# Substitutions in a minibinder against salmonid interleukin-21

The target was interleukin-21 from Salmoninae: MKLLVCYLLAITCVLVDADKGERILKLTEVIKELKALNRTVTHNSVMSNAPSMDTEECCSQSALKCFRAMVPHLKAKNKTLQRKVIKNLNNRMILGSLDSCSQEEREKTVCQGCDSYPKDSQKCVQQLESLLQKAISRLA

The starting design was a 68-residue minibinder: DELVEIVLSFLSEEQRAKFRELAPKVDEEMKKEKKEWEEFDDDPANKRSIERQRIRALLLILSIILLN

Here is the predicted structure of the unmutated complex.
């Protein structure tokens, strides 16, 4: 009885570790793609006096959704890479890796709307990269 | 799946009835999650993640039943 329960719980721990490993690999892949994409992005707007991106950890998923909506509108030379980034940003593993807060904390946190983020294409890609790097740090 | 069936074979009928009552909630949650992703992403990694979550939830239910 207790030995069987210990065995079952050990298996659950193995499953959690495998899931973390896959999430880290996917995040790393997308970050590499974002760095490559950013090298080909044409500056297409002047940044206003909007505050720099200070995404609360509880707003990470909301921020991702805003950046995800922006990526199709980027003027990048590599359209194939741009489409791959769009597909990966819709991946549930990426979105689920940004869930770093309890429901109670999220209810207390006021998240910025999409109009609050920078319109400069290169800065937006850099901020998206930073968001994903923070997610990797929380997993590691 | 095979592990769950083996553990079920060791349970009393009362314990198996508890499992049959609780397990469908896990399957319902996983179906909602899978359906949400069918529209946007068919990445095999997502399917593996969902299956791992399902198995983990079922094993936790079995552990609770065995402790009682």
């Amino acid at each position: 009885m207790k030995l069987l329960v210990c065995y079952l719980l050990a298996i659950t721990c193995v499953l959690v570790d495998a899931d973390k490993g896959e999430r880290i690999l996917k995040l790393t892949e997308v970050i590499k793609e974002l760095k490559a994409l950013n090298r080909t992005v044409t500056h297409n707007s002047v940044m206003s006096n909007a505050p720099s991106m200070d995404t609360e950890e509880c707003c990470s998923q909301s921020a991702l959704k805003c950046f995800r909506a922006m990526v199709p509108h980027l003027k990048a030379k590599n359209k194939t890479l741009q489409r791959k980034v769009i597909k990966n940003l819709n991946n549930r593993m990426i979105l689920g890796s940004l869930d770093s807060c309890s429901q109670e904390e999220r209810e207390k946190t006021v998240c910025q709307g999409c109009d609050s983020y920078p319109k400069d294409s290169q800065k937006c890609v850099q901020q998206l990269e930073s968001l994903l790097q923070k997610a990797i740090s929380r997993l590691a | 799946d095979e592990l769950v069936e083996i553990v079920l074979s060791f349970l009393s009928e009362e314990q198996r009835a508890k499992f049959r009552e609780l397990a469908p909630k896990v399957d319902e949650e996983m179906k909602k999650e899978k359906k949400e992703w069918e529209e946007f992403d068919d990445d095999p990694a997502n399917k593996r993640s969902i299956e791992r979550q399902r198995i983990r939830a079922l094993l936790l239910i079995l552990s609770i039943i065995l402790l009682n």

The site had two parts. One ran along the target's N-terminal region, from a largely hydrophobic stretch between Met1 and Ala18 to the charged Asp19, Glu22, Arg23 and Lys26. The other lay around target Asn91, Arg92 and Met93. The binder's third helix followed the first part, while its second helix and the loop after it approached the other.

Every effect on binding described here was computed, as was every structure, and none was measured. Each step made one or two substitutions in the binder and was compared with the reference, the best design up to that point.

1. Leucine 60, in the third helix and without a steady target contact, was changed to glutamine. Computed binding stayed about level, and the reference was kept. Gln60 found no steady partner either, and new contacts from binder Ser49, Ile50 and Gln53 to target Arg92 brought no net benefit.

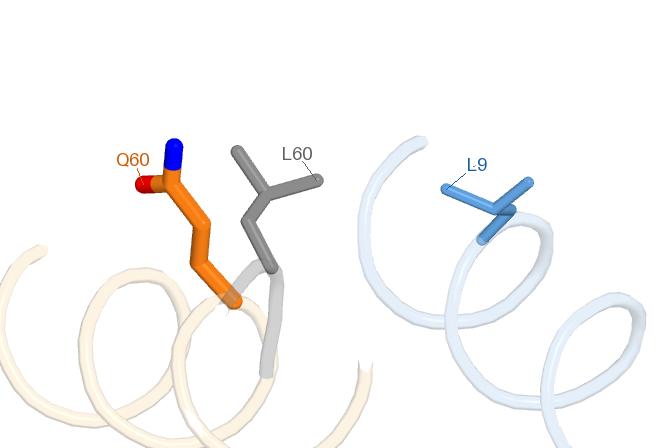
Leucine 60 to glutamine near target Leu9, with the old side chain gray, the new one orange and the target blue. Here and below, any dashes link polar atoms that lie close in one sampled model; only those that persist from model to model count as bonds in the text.

2. In the second helix, glutamate 33 to aspartate was paired with tryptophan 37 to leucine. Glu33 had grazed target Arg92, and Trp37 had rested against it. The pair made little difference to computed binding and was set aside. Leu37 lost the contact while Asp33 formed a salt bridge to that arginine, so one interaction may have offset the other.

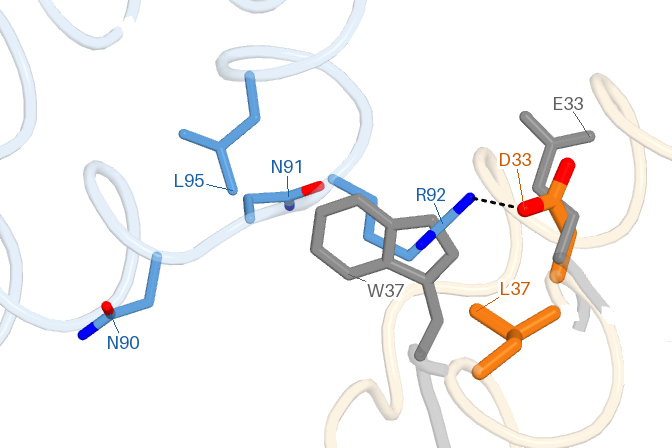
Tryptophan 37 to leucine and glutamate 33 to aspartate, with target Asn90, Asn91, Arg92 and Leu95.

3. Serine 49, which hydrogen-bonded from the third helix to target Asp19, was changed to lysine. Computed binding went down sharply, and the variant could not be placed reliably on the target. Although lysine can pair with aspartate, its long side chain probably did not fit where serine had.

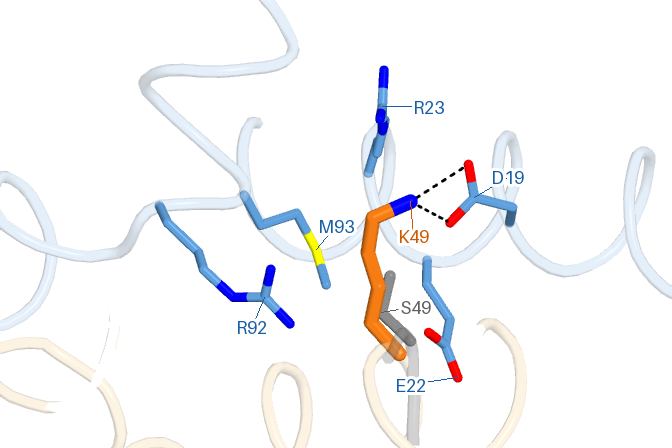
Serine 49 to lysine, among target Asp19, Glu22, Arg23 and Met93.

4. This step combined tryptophan 37 to glutamine with alanine 45 to histidine. Trp37 had lain against target Arg92, while Ala45, in the third helix, had brushed target Glu22 and Met93. A large fall in computed binding followed, with no dependable model of the complex. Loss of the aromatic ring or crowding by histidine could have been responsible.

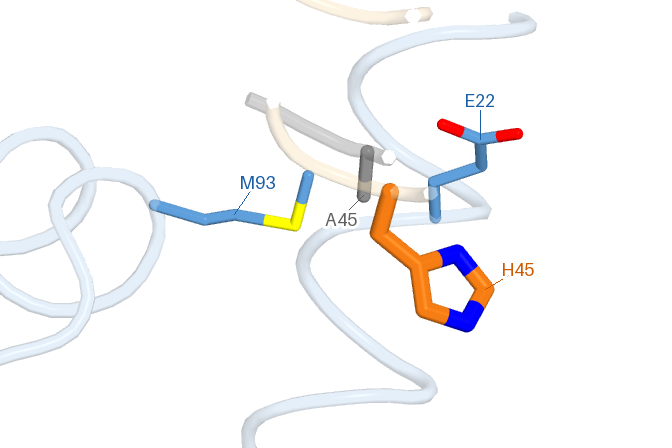
Alanine 45 to histidine, beside target Glu22 and Met93.

5. Lysine 34 to glutamate accompanied aspartate 41 to tryptophan. Lys34, in the second helix, had no steady target partner, and Asp41, in the loop, had touched target Asn91. Computed binding went up, and this variant became the reference. Trp41 lay against target Lys87 and Asn91, binder Leu60 gained contact with target Thr12, and Glu34 made no steady contact. The broad indole ring plausibly covered more surface, although neither substitution was tested alone.

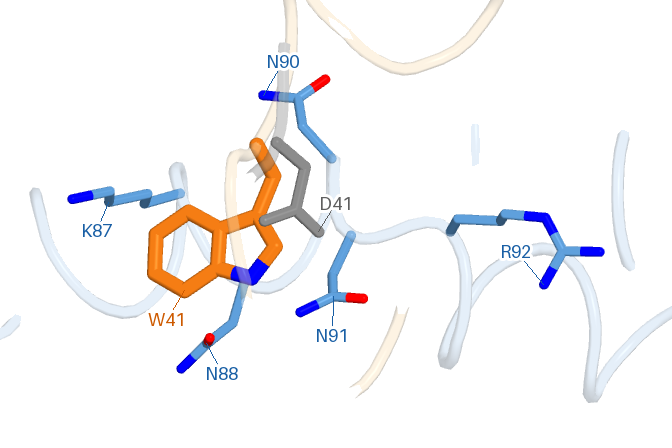
Aspartate 41 to tryptophan, with target Lys87, Asn88 and Asn91.

6. Serine 63, in the third helix at the edge of target Val5, Leu8 and Leu9, was changed to alanine. With computed binding essentially unchanged, the reference stood. Ala63 remained just as peripheral, suggesting that the hydroxyl mattered little. Elsewhere, the binder traded some polar contacts for packing around target Asn91, Arg92 and Met93.

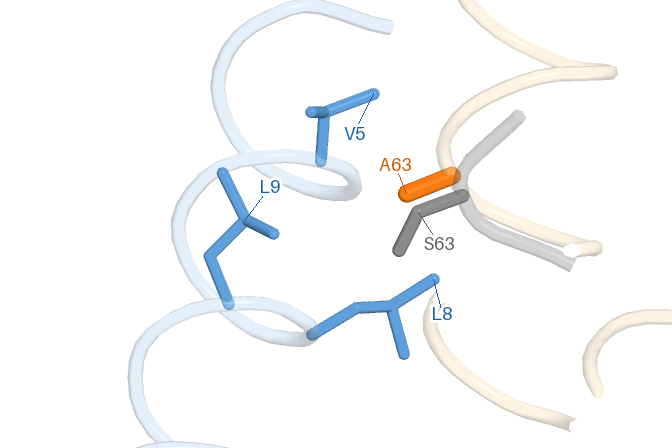
Serine 63 to alanine, near target Val5, Leu8 and Leu9.

7. Proline 24, a second-helix residue away from the interface, was changed to alanine. Computed binding rose, and the substitution was carried forward. Ala24 did not engage the target, but binder Leu3 gained contact with target Tyr7, while binder Asn46 lost its hydrogen bonds to target Asn91 and Met93. Proline interrupts helical hydrogen bonding, so its removal may have steadied the fold.

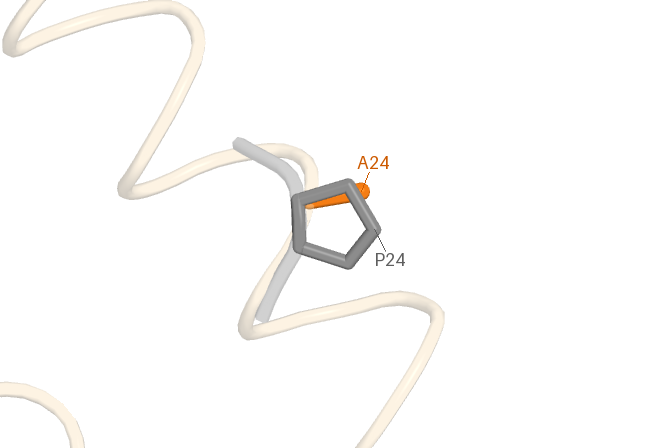
Proline 24 to alanine, with no target residue close enough to draw.

8. Glutamate 2 to proline, in the first helix, was made with isoleucine 64 to leucine, in the third. Neither original residue had a steady target contact. Computed binding went up, and both substitutions entered the reference. The new residues also stayed clear of the target, so the contacts did not explain the gain.

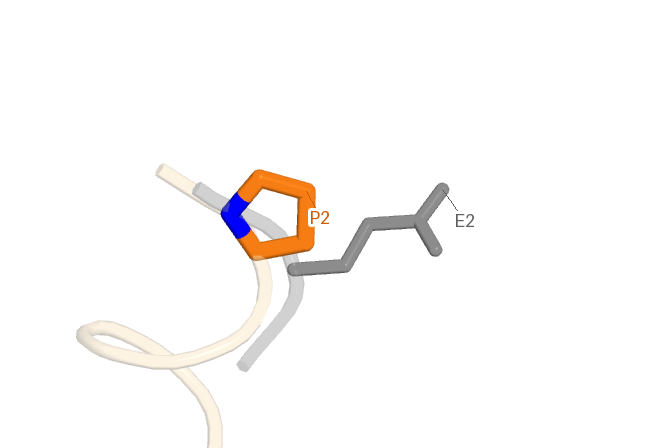
Glutamate 2 to proline, with no target residue within drawing distance.

9. The loop received phenylalanine 40 to aspartate and tryptophan 41 to aspartate. Phe40 had lain against target Asn90, Arg92 and Leu95. Trp41 had covered target Lys87, Asn88 and Asn91, with backbone hydrogen bonds to target Asn90 and Arg92. Computed binding hardly moved, and the reference was retained. Asp41 had no steady contact, but Asp40 met target Asn91 and hydrogen-bonded to the backbone of target Arg92, perhaps compensating for the lost rings.

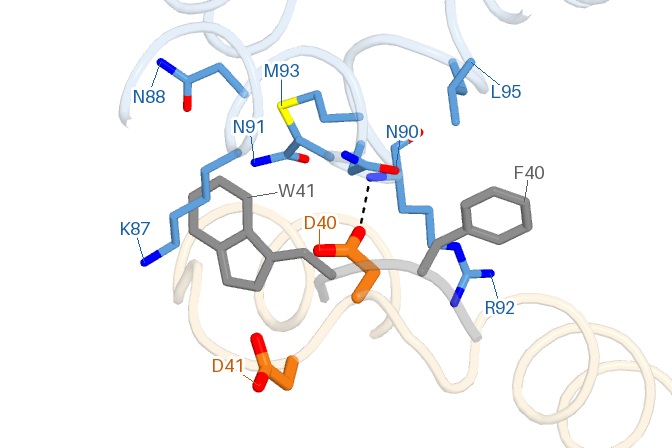
Phenylalanine 40 and tryptophan 41 each to aspartate, with target Lys87, Asn91, Arg92 and Leu95.

10. Tryptophan 41 to asparagine was combined with arginine 52 to lysine. Trp41 had sat on the patch around target Asn91, and Arg52, in the third helix, had formed salt bridges with target Asp19 and Glu22. Computed binding dropped steeply, leaving the binder's placement uncertain. Lysine keeps the charge but may span two carboxylates less well than arginine, although the loop substitution could also have contributed.

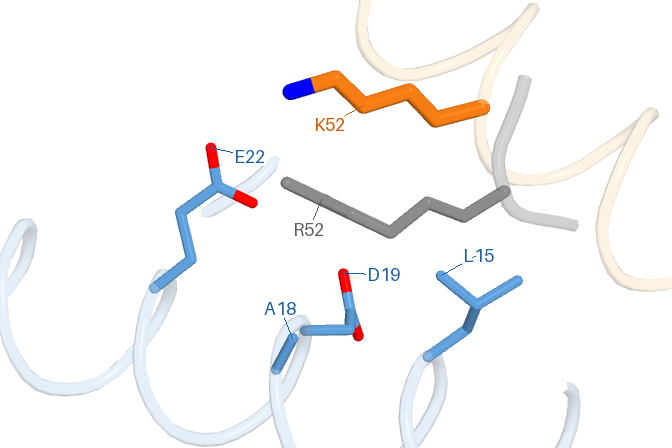
Arginine 52 to lysine, with target Leu15, Ala18, Asp19 and Glu22.

11. The third helix took asparagine 46 to glycine and leucine 59 to arginine. Asn46 had contacted target Arg92 and Met93, and Leu59 target Ile11 and Thr12. Computed binding went far down. Gly46 only skimmed target Met93, while Arg59 lay against target Ile11 and hydrogen-bonded to its backbone. Glycine may have loosened the helix, and a charge probably suited this largely nonpolar surface poorly.

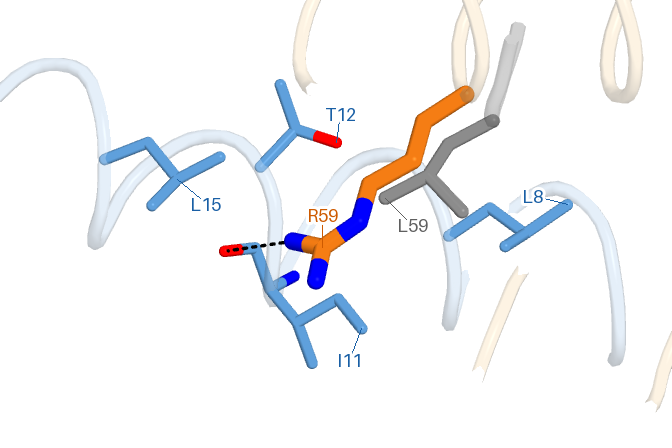
Leucine 59 to arginine, with target Leu8, Ile11, Thr12 and Leu15.

12. Leucine 3, which reached from the first helix to target Tyr7 and Leu8, was changed to phenylalanine. Computed binding was much the same, so leucine stayed. Phe3 met target Leu8 and Ile11, apparently exchanging one hydrophobic contact for a comparable one.

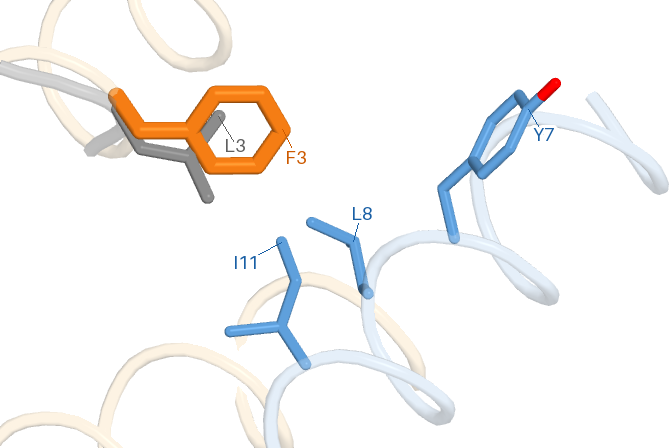
Leucine 3 to phenylalanine, beside target Tyr7, Leu8 and Ile11.

13. Arginine 48 to lysine was paired with serine 49 to tyrosine in the third helix. Arg48 had formed a salt bridge with target Glu22, while Ser49 had hydrogen-bonded to target Asp19 and Arg23 and touched target Met93. Computed binding fell heavily, and no trustworthy complex emerged. As in step 3, bulk at position 49 was a likely cause, though here it was not isolated.

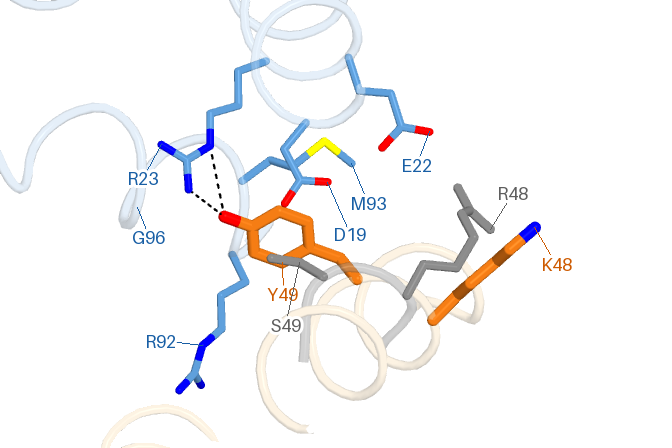
Serine 49 to tyrosine and arginine 48 to lysine, with target Asp19, Glu22, Arg23 and Met93.

14. Glutamate 39 to asparagine, in the loop, came with serine 63 to tryptophan. Glu39 had lightly touched target Asn90, as Ser63 had target Val5, Leu8 and Leu9. Computed binding went down. Asn39 stayed marginal and Trp63 settled against target Val5, but binder Arg56, Leu59 and Leu66 lost contact with target Val16, Thr12 and Val5, respectively. The large ring may have wedged the helices apart.

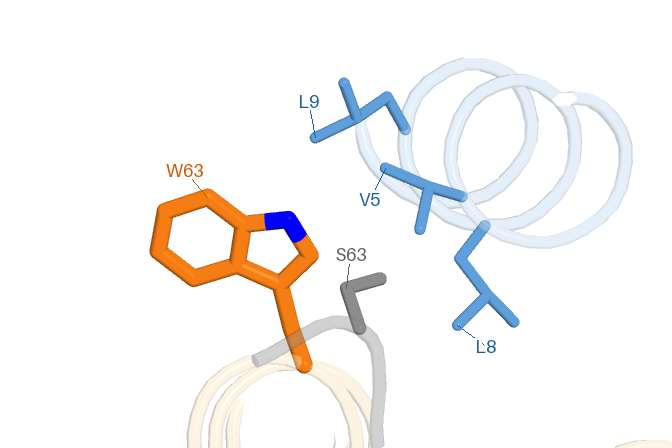
Serine 63 to tryptophan, near target Val5, Leu8 and Leu9.

15. This step joined tryptophan 41 to aspartate with serine 49 to arginine. Trp41 had covered target Lys87, Asn88 and Asn91, and Ser49 had bonded to target Asp19 and Arg23. The result was lower computed binding. Asp41 retained only target Asn91. Arg49 touched target Met93 but lacked the serine's hydrogen bonds and lay close to target Arg23, which probably repelled it.

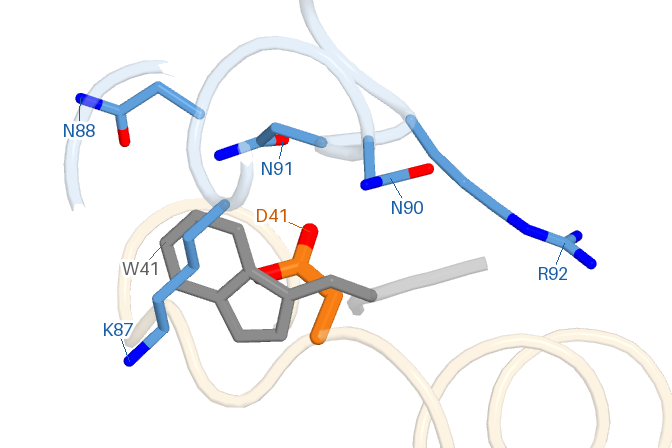
Tryptophan 41 to aspartate, with target Lys87, Asn88 and Asn91.

16. Glutamate 34 to tryptophan was made alongside leucine 67 to phenylalanine. In this reference Glu34 formed a salt bridge with target Arg92, and Leu67, at the end of the third helix, rested on target Val5. Computed binding declined. Trp34 had no steady partner and Phe67 scarcely reached the valine, so lost charge pairing, poorer packing or both may have mattered.

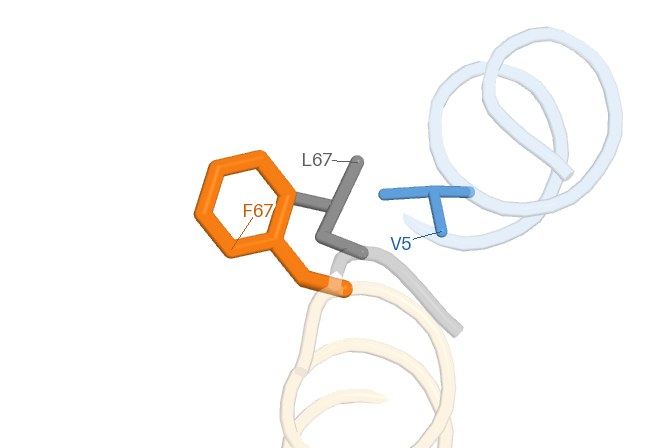
Leucine 67 to phenylalanine, beside target Val5.

17. Tryptophan 41 to leucine accompanied leucine 66 to valine. Trp41 had occupied the patch around target Asn91, and Leu66, in the third helix, had met target Met1, Leu4 and Val5. Computed binding went down by a wide margin. Leu41 made no steady contact and the shorter Val66 missed target Leu4, suggesting that packing suffered at both ends of the interface.

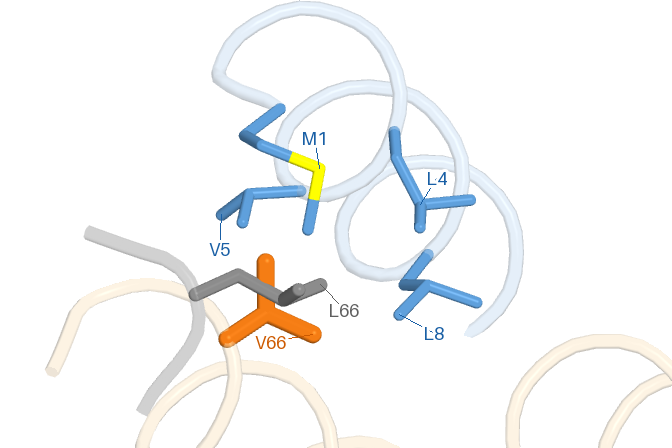
Leucine 66 to valine, with target Met1, Leu4, Val5 and Leu8.

18. Phenylalanine 40 to glutamine was combined with arginine 48 to tyrosine. Phe40 had contacted target Asn90, Arg92 and Leu95, and Arg48 had paired with target Glu22. There was a large drop in computed binding, and the bound arrangement was unresolved. Since Phe40 had been replaced without net cost in step 9, the lost charge was a plausible but unproven cause.

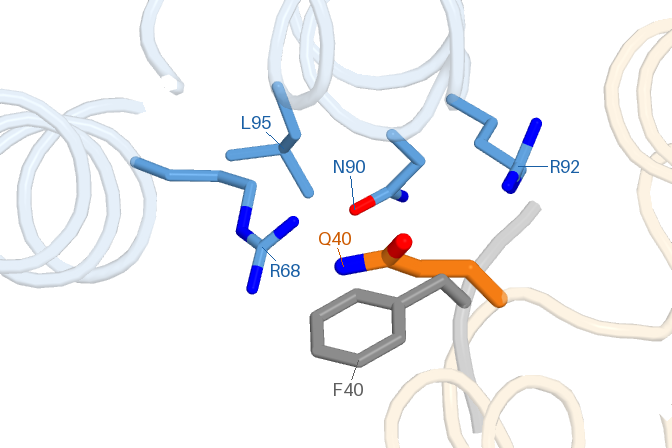
Phenylalanine 40 to glutamine, with target Arg68, Asn90, Arg92 and Leu95.

19. Aspartate 43 to asparagine, in the loop, was paired with arginine 56 to asparagine, in the third helix. Asp43 had formed a salt bridge with target Lys26 and a hydrogen bond with target Asn91, while Arg56 had stretched across target Thr12, Leu15 and Val16. Computed binding went down greatly, and no reliable placement was found. Neutral, short asparagine probably replaced neither the aspartate's charge nor the arginine's reach.

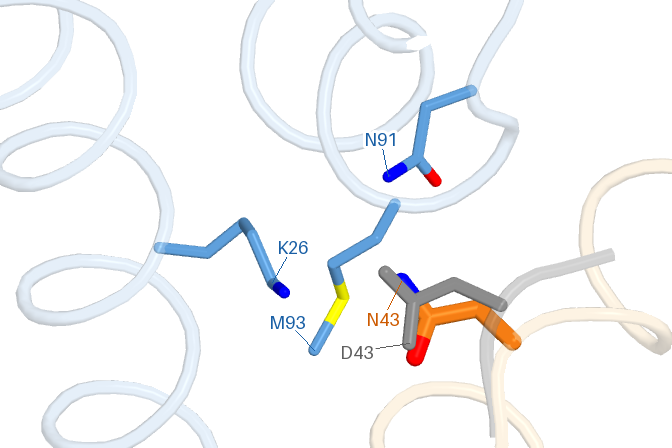
Aspartate 43 to asparagine, laid onto the earlier design's pose, with target Lys26, Asn91 and Met93.

The best design was the reference established in step 8: DPLVEIVLSFLSEEQRAKFRELAAKVDEEMKKEEKEWEEFWDDPANKRSIERQRIRALLLILSLILLN

It carried glutamate 2 to proline, proline 24 to alanine, lysine 34 to glutamate, aspartate 41 to tryptophan and isoleucine 64 to leucine. Its computed binding was far above that of the start, and its interface was predicted with confidence.

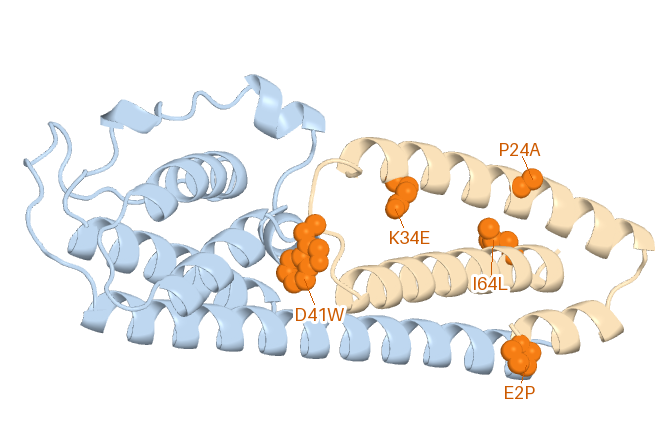
The final complex, with the target pale blue, the binder pale orange and the side chains that differ from the start as orange spheres.

Along the target's N-terminal helix, the predictions favored nonpolar packing from binder Leu3, Ile55, Leu59, Leu66 and Leu67, together with the long side chain of Arg56. Phenylalanine served about equally at position 3. At the charged patch they favored binder Arg48 and Arg52 opposite the target's acidic residues, binder Asp43 opposite target Lys26, and a small hydrogen-bonding serine at position 49. Around target Asn91 and Arg92, the best design presented acidic Glu34 and Asp42 and aromatic Trp37, Phe40 and Trp41, although paired aspartates at 40 and 41 did about as well. Away from the interface, alanine was preferred to proline at position 24.

The predictions most consistently disfavored large side chains at binder position 49. Paired substitutions also argued, less certainly, against bulk at 63, charge at 59, glycine at 46, shorter side chains at 56 and 66, and disturbance of the salt bridges at the charged patch, even by exchanging arginine for lysine.